Engineer: The target is dihydrofolate reductase from Treponema: MIALIAAYAKNRAIGKDGKLPWKLTNELHHFRDVTAGNIVIMGRKTFESIGKPLTKRTTIVLSKSKRFSEKQPADAKLYGARNMQEALSLAETLAVKSDPPADIFFAGGEAVYAEALPLCSALYITEIDAYVDGDAFFPEFDEALFDKKIIKKITGDTLPCTYILYTKKRAIDFSA

The starting minibinder is: SEEELVREIREDRERVIRAAREGKDVDALRRQYEELARRAGPEALRLVKRVIRPLDVAQARLILAEAQQRRQ

Structure prediction before any mutation:
């Protein structure tokens, strides 16, 4: 499965000044749970904003200027790719080493989401019930192309949010 | 039967991997394996996931290449 994972506000804001505009413990746990054991492709700015090793998954960072050779804990594998084509080729090579094969997730930022959106058969969306000042936004998409499933609503934390799964119509359901 | 599906998928694997590498018949093969997945039990479905994954990536790469050509 090729998917993306994103959290965005009511105005579709996803970031400001290269950082997440919110700090939500439940959203961080959701990101980790969904992507654990899988491959995550992200832009350099998004990777740098995380600031910590992403353990129990493989991360591919999109950067035209550098290859990544940073040392990581054994369970936080890290690779670089110069462009999306190279990232997808590398991700496939890595994905087939597990059983079942690992899924491929795109995790932002804005440019990555815009390029990845037409490639995805599933969208793991967290809608944050707030308007947030931002300079990076999740792209508009045609919801009619997808089956929408509300996974969970979170209330009583810092900000109310809803976990949503969009699955492309007639796509294979690998979650079962 | 599940065993028959498992054998068929294993025999077809090299053909599918070659087609994905070449970008040939990707949509047709992907659709064929989507149909197999709907009737697959747990063992066959694991094999379908292994065989269909190269096709998913090949399809994504074709879509990406088409989008890049439109920008030129």
């Amino acid at each position: 499965m090729i998917a993306l994972i994103a959290a965005y506000a009511k105005n579709r804001a996803i970031g400001k000044d290269g950082k997440l505009p919110w700090k939500l413990t439940n959203e961080l746990h959701h990101f980790r749970d969904v992507t654990a054991g899988n491959i995550v492709i992200m832009g350099r700015k998004t990777f740098e904003s995380i600031g910590k090793p992403l353990t129990k998954r493989t991360t591919i960072v999109l950067s035209k200027s550098k290859r990544f050779s940073e040392k990581q804990p054994a369970d936080a594998k890290l690779y670089g790719a110069r462009n999306m084509q190279e990232a997808l080729s590398l991700a496939e090579t890595l994905a087939v080493k597990s059983d079942p094969p690992a899924d491929i997730f795109f995790a932002g930022g804005e440019a990555v989401y815009a390029e990845a959106l037409p490639l995805c058969s599933a969208l793991y969306i967290t809608e944050i019930d707030a308007y947030v000042d931002g300079d990076a936004f999740f792209p508009e998409f045609d919801e009619a192309l997808f089956d929408k499933k509300i996974i969970k609503k979170i209330t009583g934390d810092t900000l109310p949010c809803t976990y949503i799964l969009y699955t492309k119509k007639r796509a294979i359901d690998f979650s079962a | 039967s599940e065993e028959e599906l498992v054998r068929e998928i294993r025999e077809d694997r090299e053909r599918v991997i070659r087609a994905a590498r070449e970008g040939k018949d990707v949509d047709a093969l992907r659709r064929q394996y989507e149909e197999l997945a709907r009737r697959a039990g747990p063992e066959a479905l694991r094999l379908v996931k292994r065989v269909i994954r190269p096709l998913d990536v090949a399809q994504a790469r074709l879509i990406l290449a088409e989008a890049q050509q439109r920008r030129q």

Analyst: All the structures and binding effects discussed here come from computation, and none from measurement.

Engineer: What happens with E34M in the binder's second helix and R50I in its third?

Analyst: Predicted affinity falls sharply. In the starting design, Glu34 rests against the target's Ile172, and Arg50 forms a salt bridge with the target's Asp99. Isoleucine cannot keep that charge pairing, but the design has no reliable placement, and either mutation could be responsible.

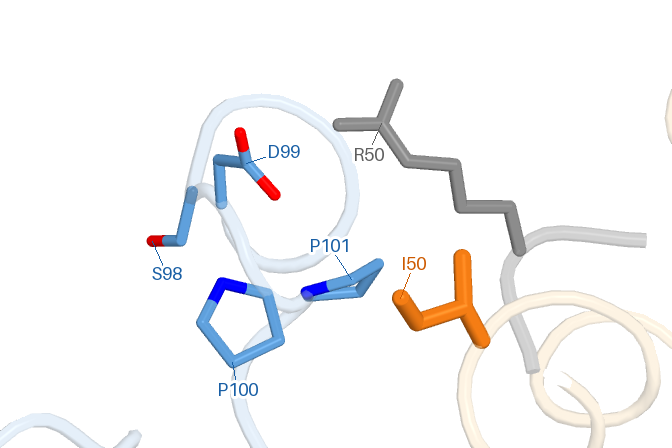
R50I near the target's Ser98, Asp99, Pro100 and Pro101, with the old side chain gray, the new one orange and target residues blue. Here and below, any dashes link polar atoms that lie close in one sampled model; the discussion ignores those that don't recur across predictions.

Engineer: What about A37L, in the second helix?

Analyst: It is predicted to impair binding severely. The binder's small Ala37 lies against the target's Ile172. Leucine may be too bulky there, though the modelled complex is too uncertain to show it.

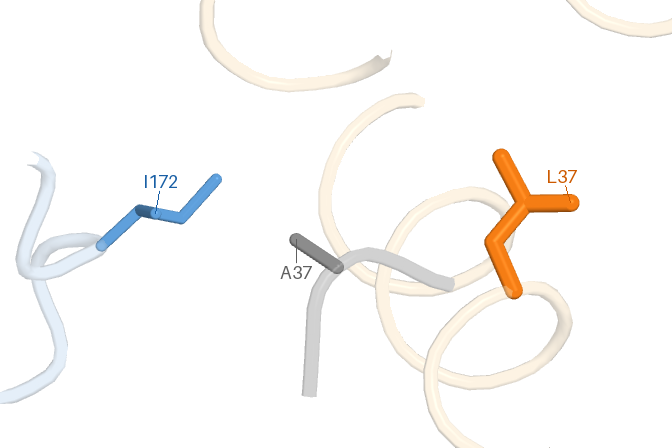
A37L laid onto the earlier design's pose, beside the target's Ile172.

Engineer: And L64E, in the third helix?

Analyst: Predicted binding is much weaker. Leu64 nestles among the target's Met84, Gln85 and Glu115. Glutamate would put a negative charge in place of that hydrophobic contact, close to another acid, which plausibly explains why no dependable pose emerges.

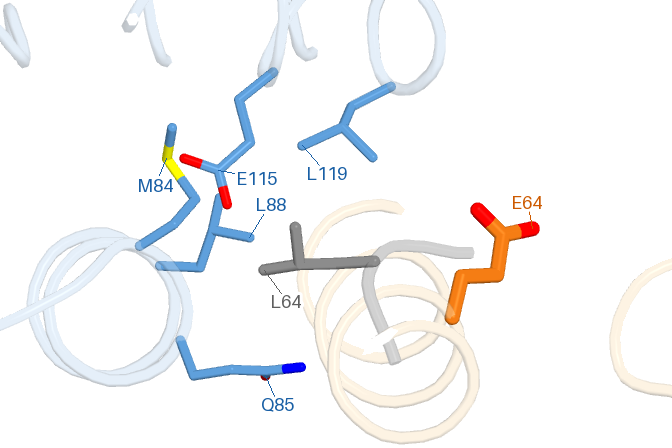
L64E overlaid on the earlier pose, with the target's Met84, Gln85, Leu88, Glu115 and Leu119.

Engineer: How do R53D and I63L fare together?

Analyst: Predicted affinity falls, and the binder's placement is uncertain. Arg53 touches the target's Glu92 and Pro101, hydrogen-bonds to its Ala102 backbone and pairs with its Asp103. Ile63 meets the target's Pro118 and Leu119. A short, negative aspartate seems poorly suited to the acidic neighbors of position 53, but this design cannot separate the two mutations.

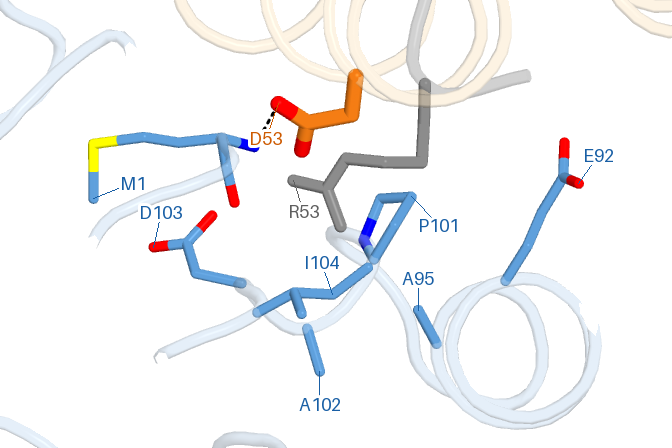
R53D among target residues including Glu92, Pro101, Ala102 and Asp103.

Engineer: What does A37V do?

Analyst: It is predicted to impair binding greatly, leaving no trustworthy pose. Valine is smaller than leucine, but it still adds bulk where alanine meets the target's Ile172, and its branching is less favorable in a helix.

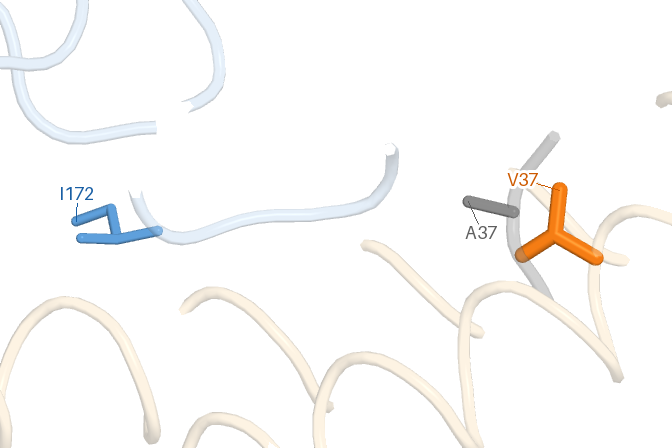
A37V beside the target's Ile172.

Engineer: Suppose the third helix takes A60P and I63F.

Analyst: Predicted binding is far weaker, with no convincing arrangement of the complex. Ala60 and Ile63 both lean on the target's Leu119. Proline lacks the backbone hydrogen a helix needs and could distort this stretch, although the larger phenylalanine may contribute too.

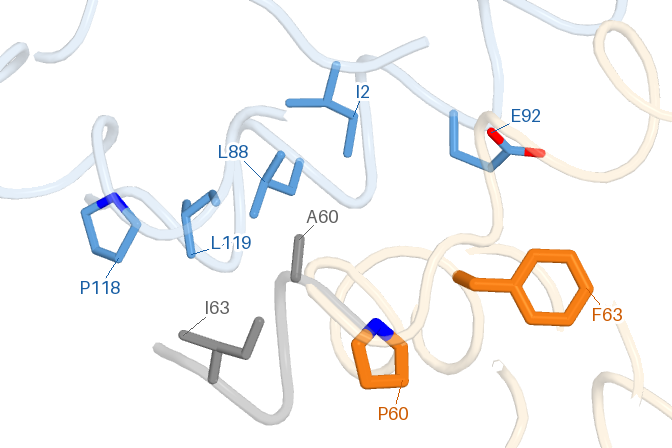
A60P and I63F laid onto the earlier pose, with the target's Ile2, Leu88, Glu92, Pro118 and Leu119.

Engineer: What comes of R53L with V57S?

Analyst: Predicted affinity drops steeply. Leucine cannot make Arg53's polar bonds to the target, and serine offers less nonpolar surface than Val57 presents to the target's Glu92. Either loss might matter, and the new contacts cannot be read with confidence.

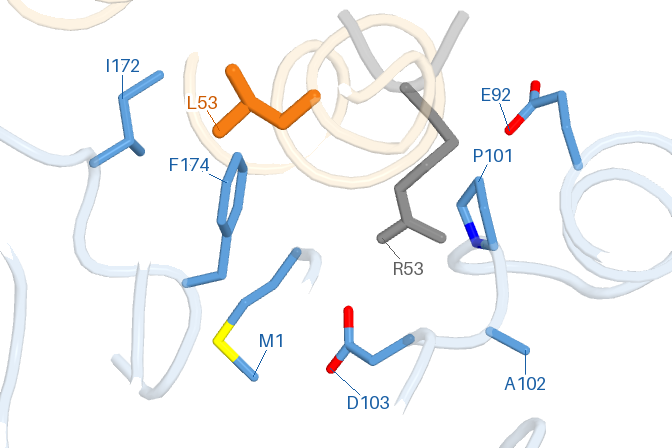
R53L superimposed on the earlier pose, near target residues including Glu92, Pro101, Ala102 and Asp103.

Engineer: And A37Y with I52S?

Analyst: The pair is predicted to impair binding heavily. Ala37 and Ile52 both contact the target's Ile172, and Ile52 also reaches its Phe174. Tyrosine could crowd that spot while serine strips away hydrophobic surface, but without a reliable pose both remain inferences.

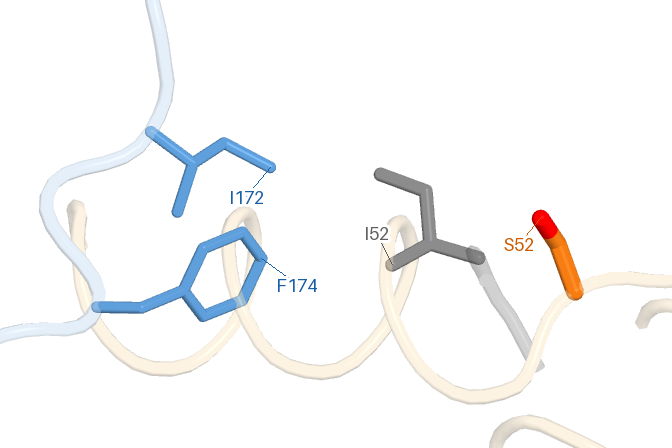
I52S laid onto the earlier pose, with the target's Ile172 and Phe174.

Engineer: What is the effect of Q59R, in the third helix?

Analyst: Predicted binding is much stronger, and this design becomes the incumbent. Gln59 has no consistent target contact, and Arg59 sits near the target's Lys168, a like charge, so its own contacts do not explain the gain.

The interface shifts elsewhere. The binder's Arg46 gains a salt bridge to the target's Asp99, Lys49 meets its Pro101, and Arg50 hydrogen-bonds to its Val96 backbone. Meanwhile, the binder's Ala37 leaves Ile172 and Arg53 leaves Glu92. The benefit may come from this altered seating.

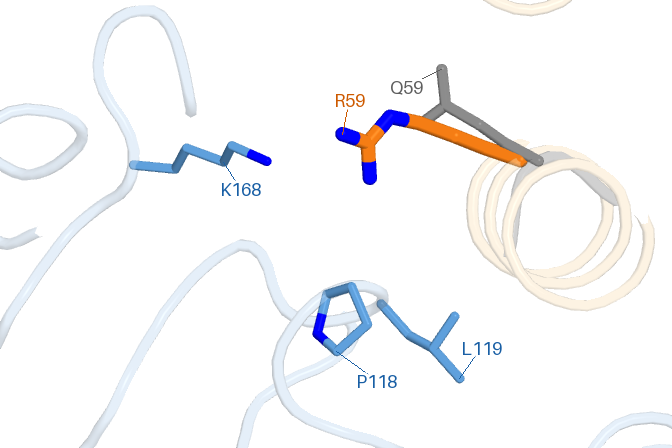
Q59R with the target's Pro118, Leu119 and Lys168.

Engineer: With Arg59 carried forward, what does A60K do?

Analyst: Predicted affinity falls far below the incumbent's, and the pose becomes unreliable. Ala60 sits against the target's Leu119, a hydrophobic spot that probably has little room for a long, charged lysine.

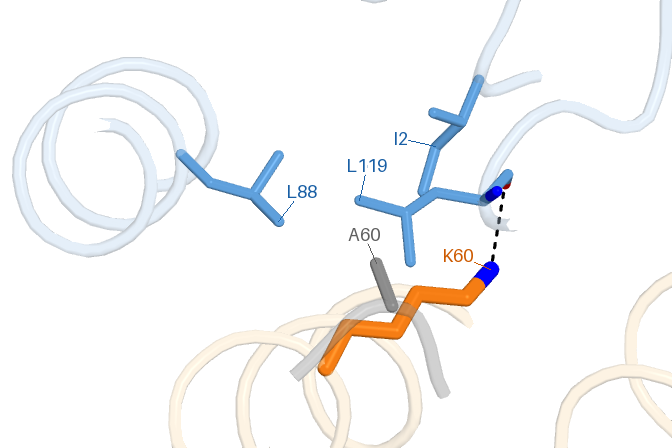
A60K near the target's Ile2, Leu88 and Leu119.

Engineer: How about I63F alone on the incumbent?

Analyst: It is predicted to impair binding. Phenylalanine touches the same target residues as isoleucine, Pro118 and Leu119. Farther away, some contacts form and others lapse, including those of the binder's Lys49 with the target's Pro101 and Pro54 with its Val96. The ring may nudge the helix out of its preferred position.

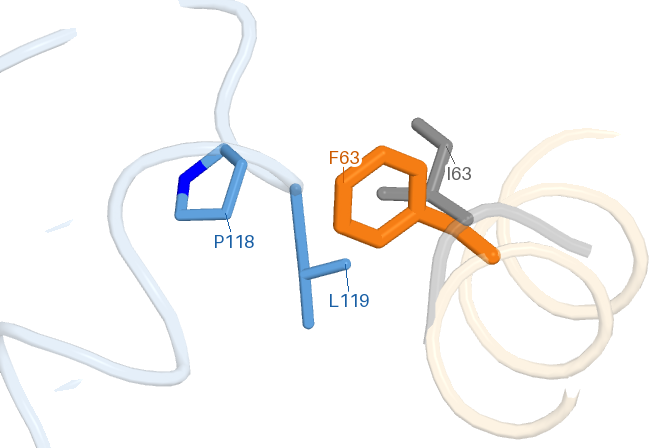
I63F with the target's Pro118 and Leu119.

Engineer: What about R53M and R61K, both in the third helix?

Analyst: Predicted affinity rises, making this the new incumbent. Met53 gives up arginine's bonds to the target's Ala102 and Asp103, but still touches Ala95, Val96, Asp103 and Ile104, and adds Met1 and Glu92. A flexible, nonpolar chain plausibly suits this partly hydrophobic site.

Lys61 keeps the hydrogen bond to the target's Ser89 and adds contact with its Leu88. It loses Arg61's salt bridge to the target's Glu92, which now pairs with the binder's Arg21. Neither mutation can be credited alone.

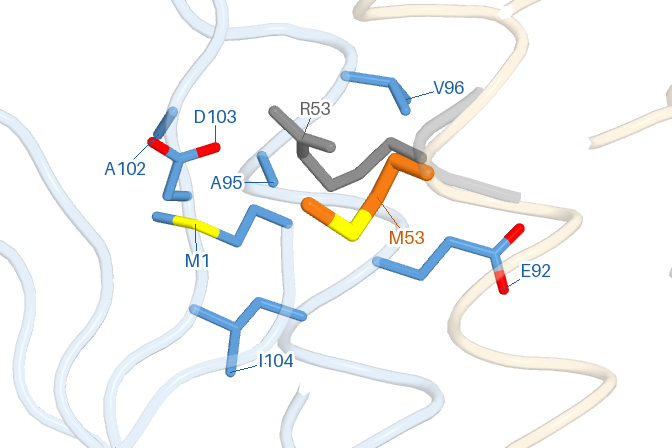
R53M among the target's Met1, Glu92, Ala95, Val96, Ala102, Asp103 and Ile104.

Engineer: Keeping those, what follows from A20L in the first helix and L62Y in the third?

Analyst: Predicted binding is far weaker. Neither position holds a lasting target contact before or after, so the effect looks indirect, perhaps through the binder's own helix packing. The binder's Arg21 loses its salt bridge to Glu92, and its Arg31 reaches the target's Lys168 backbone but also approaches the like-charged Arg170.

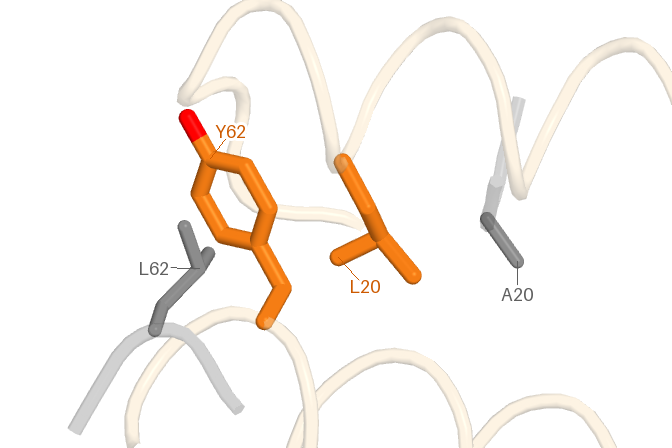
A20L and L62Y, with the old binder laid onto the new pose and no target residue close enough to draw.

Engineer: And I63L with Q69R?

Analyst: Predicted affinity is essentially unchanged, so the incumbent stays. Leu63 keeps the target's Leu119 but loses its Pro118, while position 69 stays off the interface. Leucine seems tolerable, presumably because it resembles isoleucine. The binder's Arg21 again loses its salt bridge, suggesting that bond is not decisive.

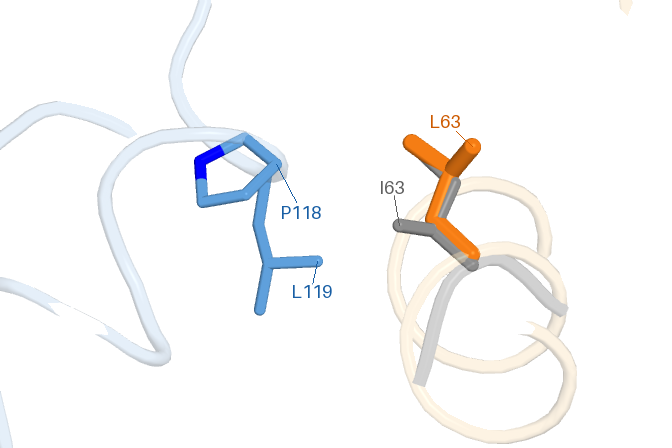
I63L beside the target's Pro118 and Leu119.

Engineer: What do R30Y in the second helix and R46N in the third do?

Analyst: Together they are predicted to impair binding. Tyr30 gains a contact with the target's Ile172 that Arg30 lacks, and Asn46 touches its Pro101 as Arg46 does. The binder's Arg21 parts from Glu92, and its Arg38 moves away from the like-charged Arg170. These contacts give no clear explanation, though removing positive charge near the target's Asp99 might matter.

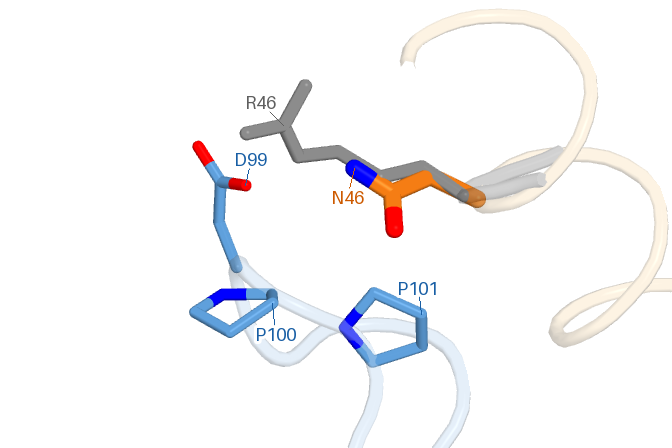
R46N near the target's Asp99, Pro100 and Pro101.

Engineer: Which design is best overall?

Analyst: The one carrying Q59R, R53M and R61K, which has a confidently modelled interface and much stronger predicted binding than the start: SEEELVREIREDRERVIRAAREGKDVDALRRQYEELARRAGPEALRLVKRVIMPLDVARAKLILAEAQQRRQ

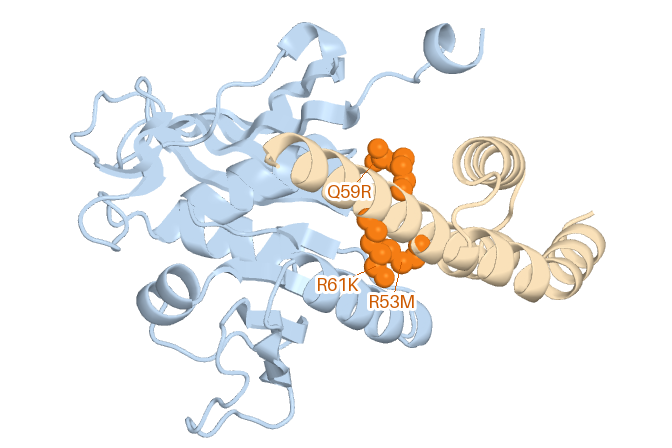
The final complex, with the target pale blue, the binder pale orange and the side chains that differ from the start as orange spheres.

Engineer: So what does this target want from a binder?

Analyst: The predictions favor an interface carried by the binder's third helix. At one end, basic Arg46, Lys49 and Arg50 meet the target's loop around Asp99 and Pro101. In the middle, they favor flexible, nonpolar Met53 against the target's Ala95, Val96 and Ile104, together with Lys61 bonding to its Ser89, and Val57 lies against its Leu88. At the other end, they favor small Ala60 and aliphatic Ile63 and Leu64 around the target's Leu119. Arginine is favored at binder position 59, apparently for indirect reasons.

They disfavor lysine at binder position 60, glutamate at 64, phenylalanine at 63 and, at least in the starting design, larger side chains at 37. Proline at 60, aspartate at 53 and added bulk at 20 and 62 also look risky, though each appears only alongside another mutation.